Scientist: The target is a bacterial acetyltransferase of the GNAT family: MSTLAPVRLRIVPVSFREATAFIAAHHRHYRPPRGMKFAIGIEHAGHLVGVATAGRPVARLLDDDSTVEVTRTCTLGHHGANSKLYGACWRAARAMGYDRMVTYTQHGETGASLRAAGLVAVTDLRPRSGWSTPGRPRQDRGVDRIARVRWEIRAGDAAAAV

The starting design is a 93-residue minibinder: DDDDIVFALALLKKRREGKFSLKELLKMSEEEQFKLFRKFLKELAEEGGEDAEQLAEIANMDDKEFRKTAKRAFKIFLGFVGDEIKEEKEEEQ

The predicted pose of the binder on its target:
Amino acid sequence: MSTLAPVRLRIVPVSFREATAFIAAHHRHYRPPRGMKFAIGIEHAGHLVGVATAGRPVARLLDDDSTVEVTRTCTLGHHGANSKLYGACWRAARAMGYDRMVTYTQHGETGASLRAAGLVAVTDLRPRSGWSTPGRPRQDRGVDRIARVRWEIRAGDAAAAV
Amino acid sequence: DDDDIVFALALLKKRREGKFSLKELLKMSEEEQFKLFRKFLKELAEEGGEDAEQLAEIANMDDKEFRKTAKRAFKIFLGFVGDEIKEEKEEEQ
């Protein structure tokens, strides 16, 4: 009988600057979000292997004093790092009194780490362009805006999982 | 509010530095925890880091206000490290 040692991932603090630098090193066009409330990192064997930032929702309709958004995540691919970051963010947000956490994936991303953390996909985002012609297929959508899916978890939904 | 999250992040920093283990912390009485937390905040404030002024203000709260803030911050900290708490309990089996 053999026992495999689990990968040891540790949640650690990071400053906003450290989180931004980590993201910039792995996504060169990435820009820091506005309204950050906190950032955390995750370590493996003493090395920072991922970060997440959380803040006010960018969409004004979601910005209701009870919702937090994970605005950026970036990891180096270690198994479980993304889901642990999302879980840590959600548990902390719940302790702070938030009732909902949202985040986004680009279209085509599987969302497996989000599902593992208990989030559900709720909608794709479409641009509200005033130049769009009614009845025309939405083929011209400003590539950036049609490439995202919103995910969420709500207080009570995780407890209802069977 | 902002004090609660800054405090919780300070606890994460001290844990990263190896100044306590989760096992040790969870075995402490509440009084022992608060004394330790106040000590940690004073140390971090003296280091002059990014949040030094705010950490000093929290550390110098009177006991009543400090305890309220520490209880809230501790819940946030436990939220951050919830998976690690489960892992440590499994290792004790």
């Amino acid at each position: 009988m053999s026992t495999l040692a689990p990968v040891r991932l540790r949640i650690v603090p990071v400053s906003f600057r450290e989180a931004t630098a980590f993201i910039a090193a792995h996504h060169r066009h990435y820009r820091p979000p506005r309204g950050m409330k906190f950032a955390i990192g995750i370590e493996h064997a003493g090395h920072l292997v991922g970060v997440a930032t959380a803040g006010r929702p960018v969409a004004r309709l979601l910005d209701d004093d009870s919702t937090v958004e994970v605005t950026r995540t970036c990891t180096l691919g270690h198994h479980g790092a993304n889901s642990k970051l999302y879980g840590a963010c959600w548990r902390a947000a719940r302790a702070m009194g938030y009732d909902r956490m949202v985040t986004y994936t680009q279209h085509g991303e599987t969302g497996a780490s989000l599902r593992a953390a208990g989030l559900v996909a709720v909608t794709d985002l479409r641009p509200r362009s005033g130049w769009s012609t009614p009845g025309r297929p939405r083929q011209d959508r400003g590539v950036d805006r049609i490439a995202r899916v919103r995910w969420e978890i709500r207080a009570g939904d995780a407890a209802a999982a069977v | 509010d902002d004090d609660d999250i800054v405090f919780a992040l300070a606890l994460l920093k001290k844990r990263r530095e190896g100044k306590f283990s989760l096992k040790e912390l969870l075995k402490m009485s509440e009084e022992e925890q608060f004394k330790l937390f106040r000590k940690f905040l004073k140390e971090l404030a003296e280091e002059g880091g990014e949040d030094a002024e705010q950490l000093a203000e929290i550390a110098n709260m009177d006991d009543k206000e400090f305890r309220k803030t520490a209880k809230r911050a501790f819940k946030i900290f436990l939220g951050f490290v919830g998976d690690e708490i489960k892992e440590e309990k499994e290792e004790e089996q």

Where do they meet?

Colleague: The site spans the target's strands around Ile11 and Phe38 and a helical stretch from Lys84 to Met96. From the binder's first helix, Leu12 rests against the target's Ile11 and Pro13, and Arg16 pairs with its Glu43. The binder's fifth helix lays Ile76 and Phe80 on a hydrophobic patch, then offers acidic residues to the target's Arg91, Lys84 and Arg8. All structures and binding outcomes here are computed predictions, not measurements.

Scientist: Does L12Y help or hurt binding?

Colleague: It is predicted to hurt badly. The binder's Leu12 lies against the target's Ile11 and Pro13, but with tyrosine there is no reliable bound arrangement. The larger, rigid ring may not fit.

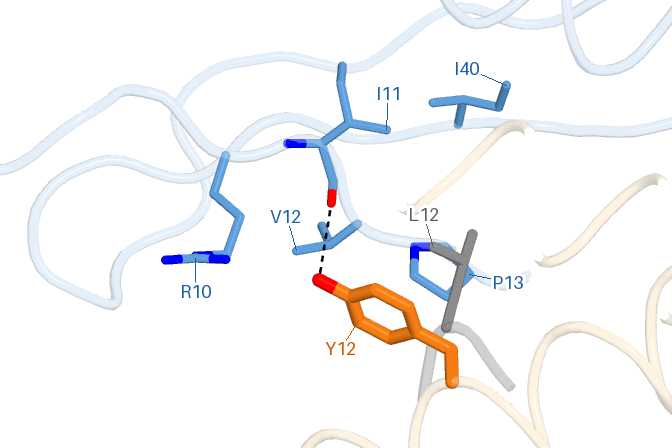
L12Y near the target's Ile11 and Pro13, with the old side chain gray, the new one orange and target residues blue. The close-ups each come from a single predicted structure, whose polar contacts are dashed; some don't hold up in repeat predictions, and the text doesn't count them.

Scientist: What is the expected effect of L12F?

Colleague: Much weaker predicted binding. Phenylalanine also leaves the binder without a convincing placement on Ile11 and Pro13. It has no hydroxyl, so tyrosine's polarity alone is unlikely to be the trouble.

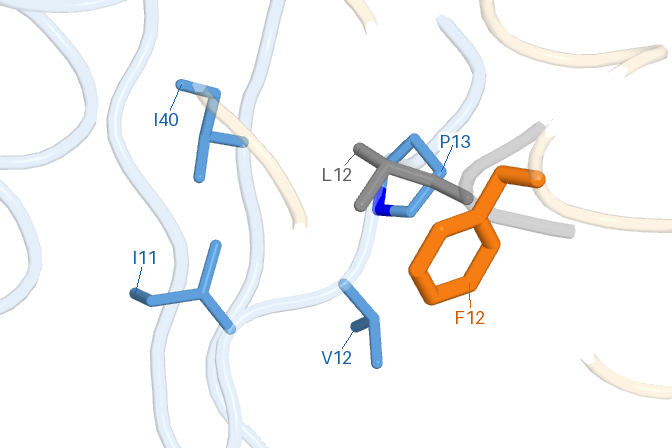
L12F beside the target's Ile11, Val12 and Pro13.

Scientist: If the binder carried E84M, would it bind more strongly?

Colleague: No, it is predicted to bind far more weakly. The binder's Glu84 hydrogen-bonds to the backbone of the target's Ile11. Methionine is a poor substitute for a carboxylate in that role, and the complex becomes uncertain.

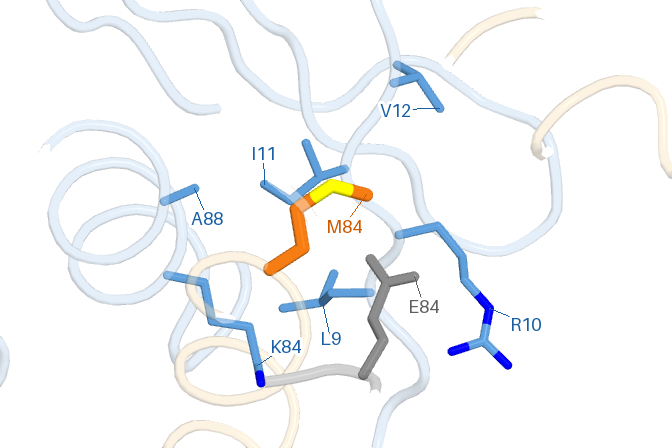
E84M overlaid on the earlier pose, near the target's Arg10, Ile11 and Lys84.

Scientist: Is E84Y a help or a hindrance?

Colleague: A major predicted hindrance. The mutant finds no dependable pose to replace the one with the Ile11 hydrogen bond. Tyrosine can form hydrogen bonds, but it is bulky and uncharged, which probably suits this basic neighborhood poorly.

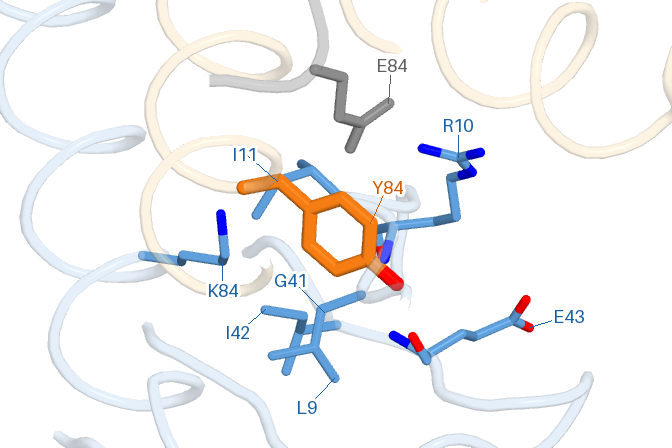
E84Y overlaid on the earlier pose, near the target's Arg10, Ile11 and Lys84.

Scientist: What should I expect from L12V?

Colleague: A large drop in predicted binding, with no trustworthy placement. Valine is shorter than leucine and less comfortable in a helix, so it may fail to reproduce the fit against the target's Ile11 and Pro13.

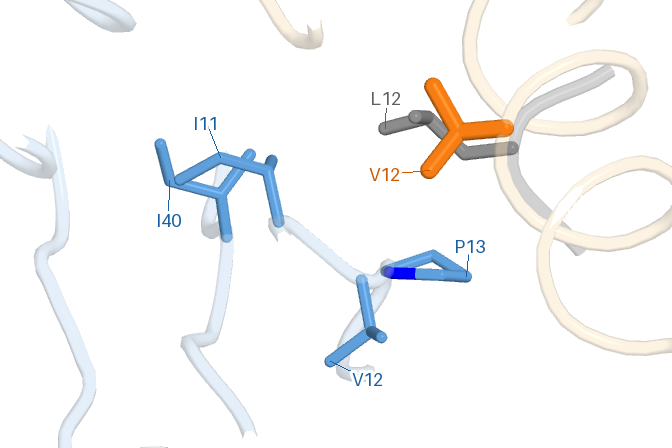
L12V overlaid on the earlier pose, beside the target's Ile11 and Pro13.

Scientist: Would E84D strengthen binding?

Colleague: Yes, it is predicted to. The binder's Asp84 trades the Ile11 backbone hydrogen bond for a salt bridge with the target's Lys84. The binder's Asp83 also settles against that lysine, while its Ile5 loses touch with the target's Phe38. The shorter acid seems to put its charge in a better place. This mutant becomes the current lead, and the next replacements build on it.

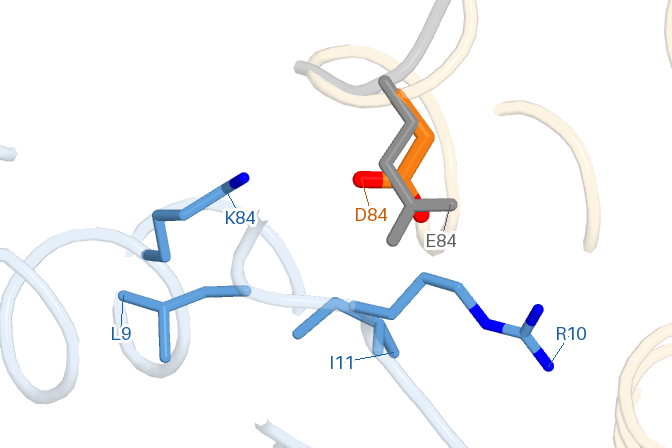
E84D with the target's Arg10, Ile11 and Lys84.

Scientist: Does F80W help or hurt?

Colleague: It hurts greatly in the prediction. The binder's Phe80 nestles among the target's Phe38, Ile40 and Ala92, whereas tryptophan yields no credible complex. Its double ring may be too large for that patch.

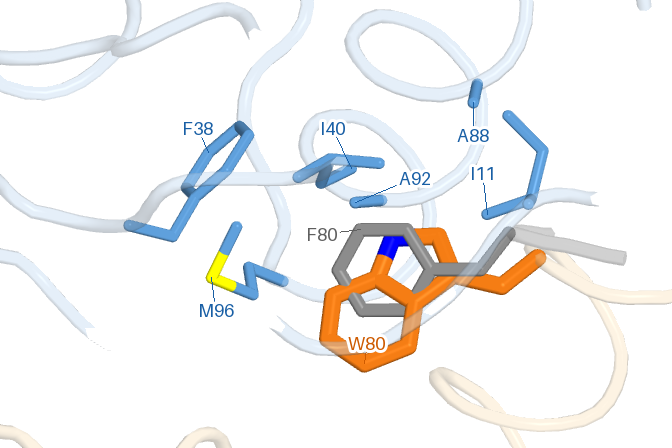
F80W among the target's Phe38, Ile40 and Ala92.

Scientist: What effect is expected from E50A?

Colleague: Binding is expected to fall sharply. Glu50, in a binder loop, only grazes the target's Ser15 and Arg17, and alanine makes no consistent contact. The binder's Asp83 also comes away from the target's Lys84. Lost attraction to Arg17 could contribute, but these contacts don't explain so large a drop.

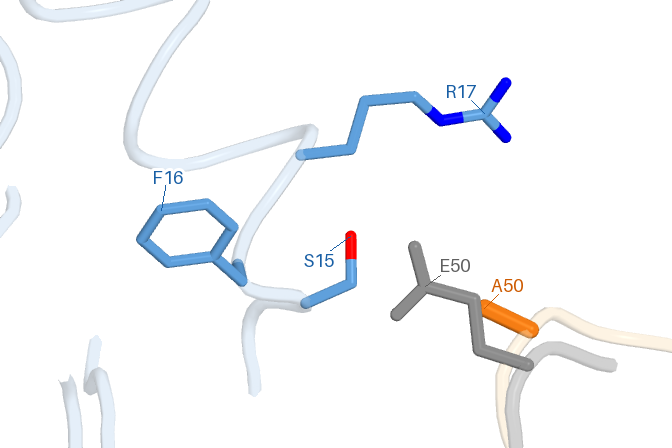
E50A near the target's Ser15 and Arg17.

Scientist: Would binding get stronger with L12I?

Colleague: No, predicted binding gets much weaker. In the current lead, Leu12 touches the target's Pro13, and isoleucine leaves the docking unresolved. The two are the same size, so leucine's shape or its preference for helices probably matters.

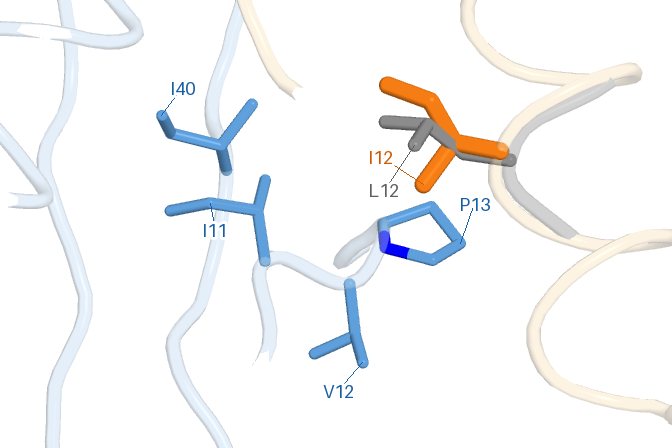
L12I overlaid on the earlier pose, beside the target's Ile11 and Pro13.

Scientist: Is G79N good or bad for binding?

Colleague: Very bad, as modelled. The binder's Gly79 hydrogen-bonds through its backbone to the target's Arg91, and with asparagine no dependable complex emerges. That close approach may leave little room for a side chain.

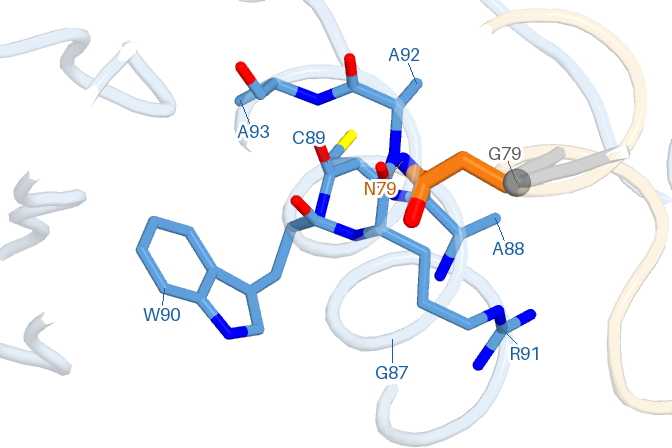
G79N overlaid on the earlier pose, near the target's Ala88, Arg91 and Ala92.

Scientist: What is R16I expected to do?

Colleague: Diminish predicted binding. The binder's Arg16 lies along the target's Val12 and Pro13 and forms a salt bridge with Glu43. Isoleucine keeps only the Val12 contact. The binder's Leu9 now reaches Pro13 and its Leu12 reaches Val12, but that apparently cannot make up for the lost charge pair.

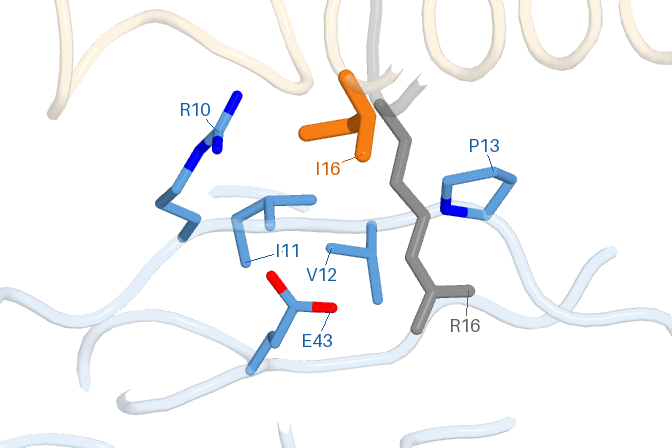
R16I with the target's Val12, Pro13 and Glu43.

Scientist: With K75R, would the binder hold on more tightly?

Colleague: No, it is predicted to hold far less tightly. Lysine and arginine both just brush the target's Ala95, yet the binder shifts and its Asp83 loses contact with the target's Lys84. The local contacts don't reveal why such a conservative replacement does this.

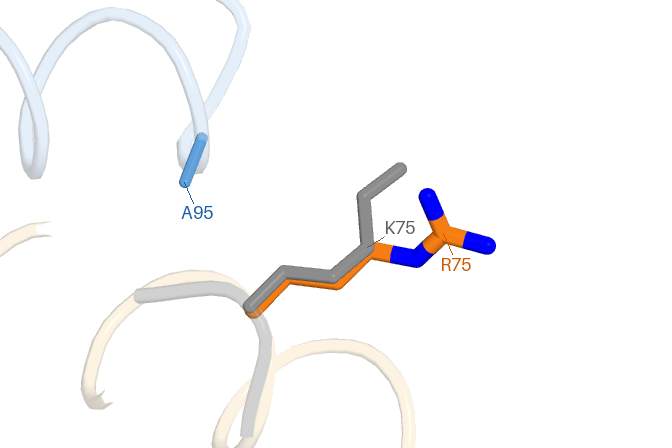
K75R beside the target's Ala95.

Scientist: Does F80H help or hurt?

Colleague: It is predicted to hurt severely, leaving no well-defined binding mode. Histidine keeps a ring but is smaller and more polar than phenylalanine, probably a poor match for the target's nonpolar Phe38, Ile40 and Ala92.

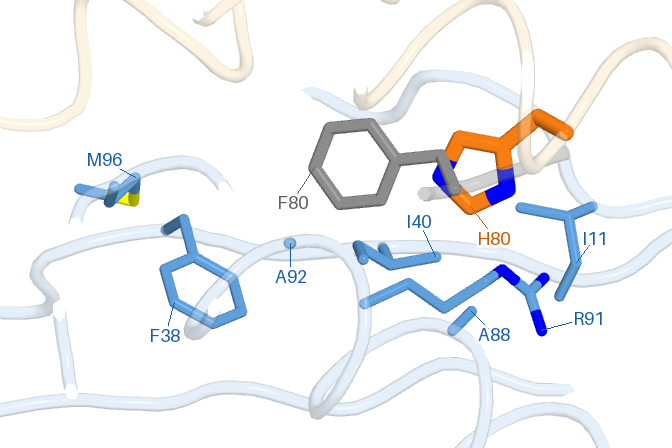
F80H among the target's Phe38, Ile40 and Ala92.

Scientist: And the expected effect of F80Y?

Colleague: A large predicted loss, again without a reliable pose. The added hydroxyl may crowd the same patch or lack a polar partner there. Together with tryptophan and histidine, it suggests that the site is selective about both size and polarity.

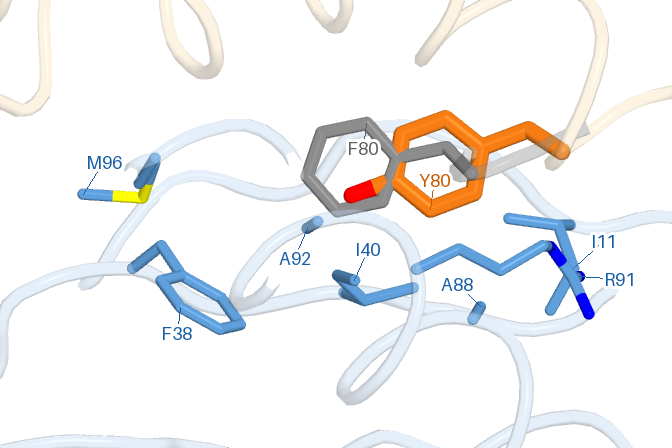
F80Y among the target's Phe38, Ile40 and Ala92.

Scientist: Would I76W make binding stronger?

Colleague: No, far weaker in the prediction. The binder's Ile76 sits against the target's Ala95 and Met96. The mutant docks differently, with tryptophan on the target's Ile11, Val12, Pro13 and Ile40 instead. The large ring probably cannot be accommodated in the original arrangement, and its new contacts don't compensate.

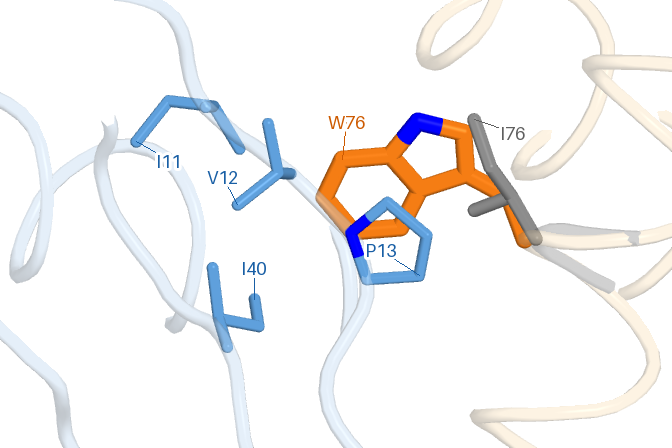
I76W with the old binder overlaid on the new pose, near the target's Ile11, Val12, Pro13 and Ile40.

Scientist: Does E91Y work for or against binding?

Colleague: Against it, by prediction. The binder's Glu91 touches the target's Pro6 and Arg8 and forms a salt bridge with the arginine. Tyrosine still leans on Arg8 but loses the bridge and the Pro6 contact, and the binder's Asp83 leaves the target's Lys84. Charge seems more useful here than a ring.

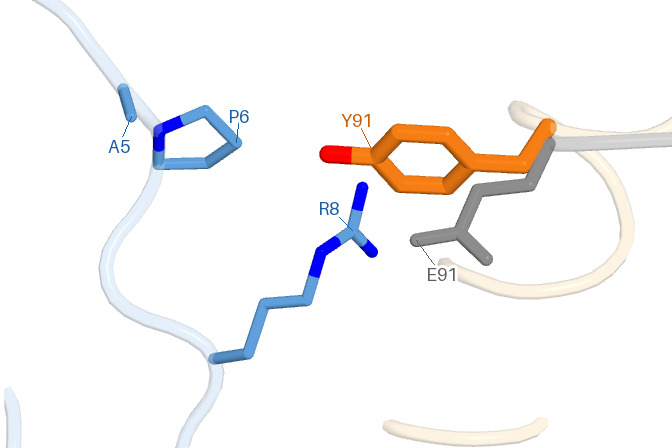
E91Y near the target's Pro6 and Arg8.

Scientist: What is the expectation for R16Y?

Colleague: Weaker predicted binding. Tyrosine keeps the contacts with the target's Val12 and Pro13, and hydrogen-bonds to Glu43 in place of the salt bridge. The binder's Ile5, Leu12 and Lys13 also gain contacts with the target's Phe38, Val12 and Pro13, respectively. As with isoleucine, extra packing does not appear to replace the positive charge.

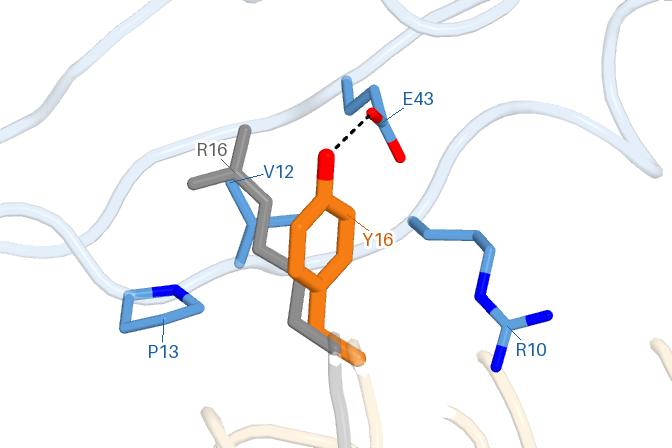
R16Y with the target's Val12, Pro13 and Glu43.

Scientist: If the binder carried L9Q, would binding strengthen?

Colleague: Yes, the prediction is stronger binding. The binder's Leu9 only skims the target's Pro13, Ala39 and Ile40, whereas glutamine hydrogen-bonds to the backbone of Ala39. The binder's Arg15 and Asp84 also gain hydrogen bonds to the target's Ile11 backbone. An amide suits exposed backbone groups and may help seat the neighboring residues. This replacement joins E84D in the current lead.

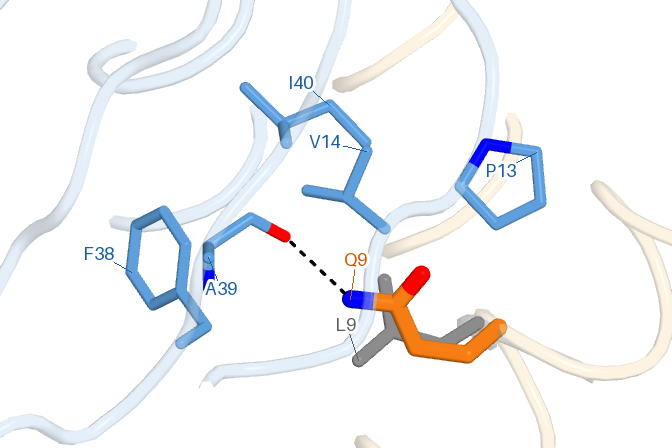
L9Q near the target's Pro13, Ala39 and Ile40.

Scientist: Which design is best overall?

Colleague: L9Q+E84D, which has a confidently modelled interface and is predicted to bind far better than the start: DDDDIVFAQALLKKRREGKFSLKELLKMSEEEQFKLFRKFLKELAEEGGEDAEQLAEIANMDDKEFRKTAKRAFKIFLGFVGDDIKEEKEEEQ

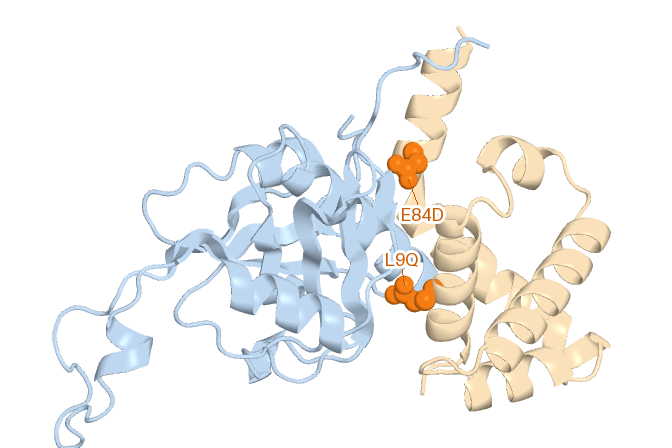
The final complex, with the target pale blue, the binder pale orange and the side chains changed by L9Q+E84D as orange spheres.

Scientist: So what does this target want from a binder?

Colleague: The predictions favor a closely fitted hydrophobic center. On the binder, that means phenylalanine at 80 against the target's Phe38, Ile40, Ala88 and Ala92, isoleucine at 76 against Ala95 and Met96, and leucine at 12 against Pro13. Glycine at 79 appears to let the backbone approach the target's Arg91.

Around that center, they favor well-placed polar groups: glutamine at 9 for the target's Ala39 backbone, arginine at 16 for Glu43, aspartate at 84 for Lys84 and the Ile11 backbone, and glutamate at 91 for Arg8. The binder's Asp83 and Glu87 also pair with the target's Arg91 and Lys84, though neither is tested by replacement.

They argue against aromatic or beta-branched residues at 12, a bulkier or more polar ring at 80, tryptophan at 76, asparagine at 79, and giving up the charges at 16, 84 or 91 for more packing. They also favor keeping the binder's Glu50 and Lys75, since even residues with marginal contacts can be costly to replace.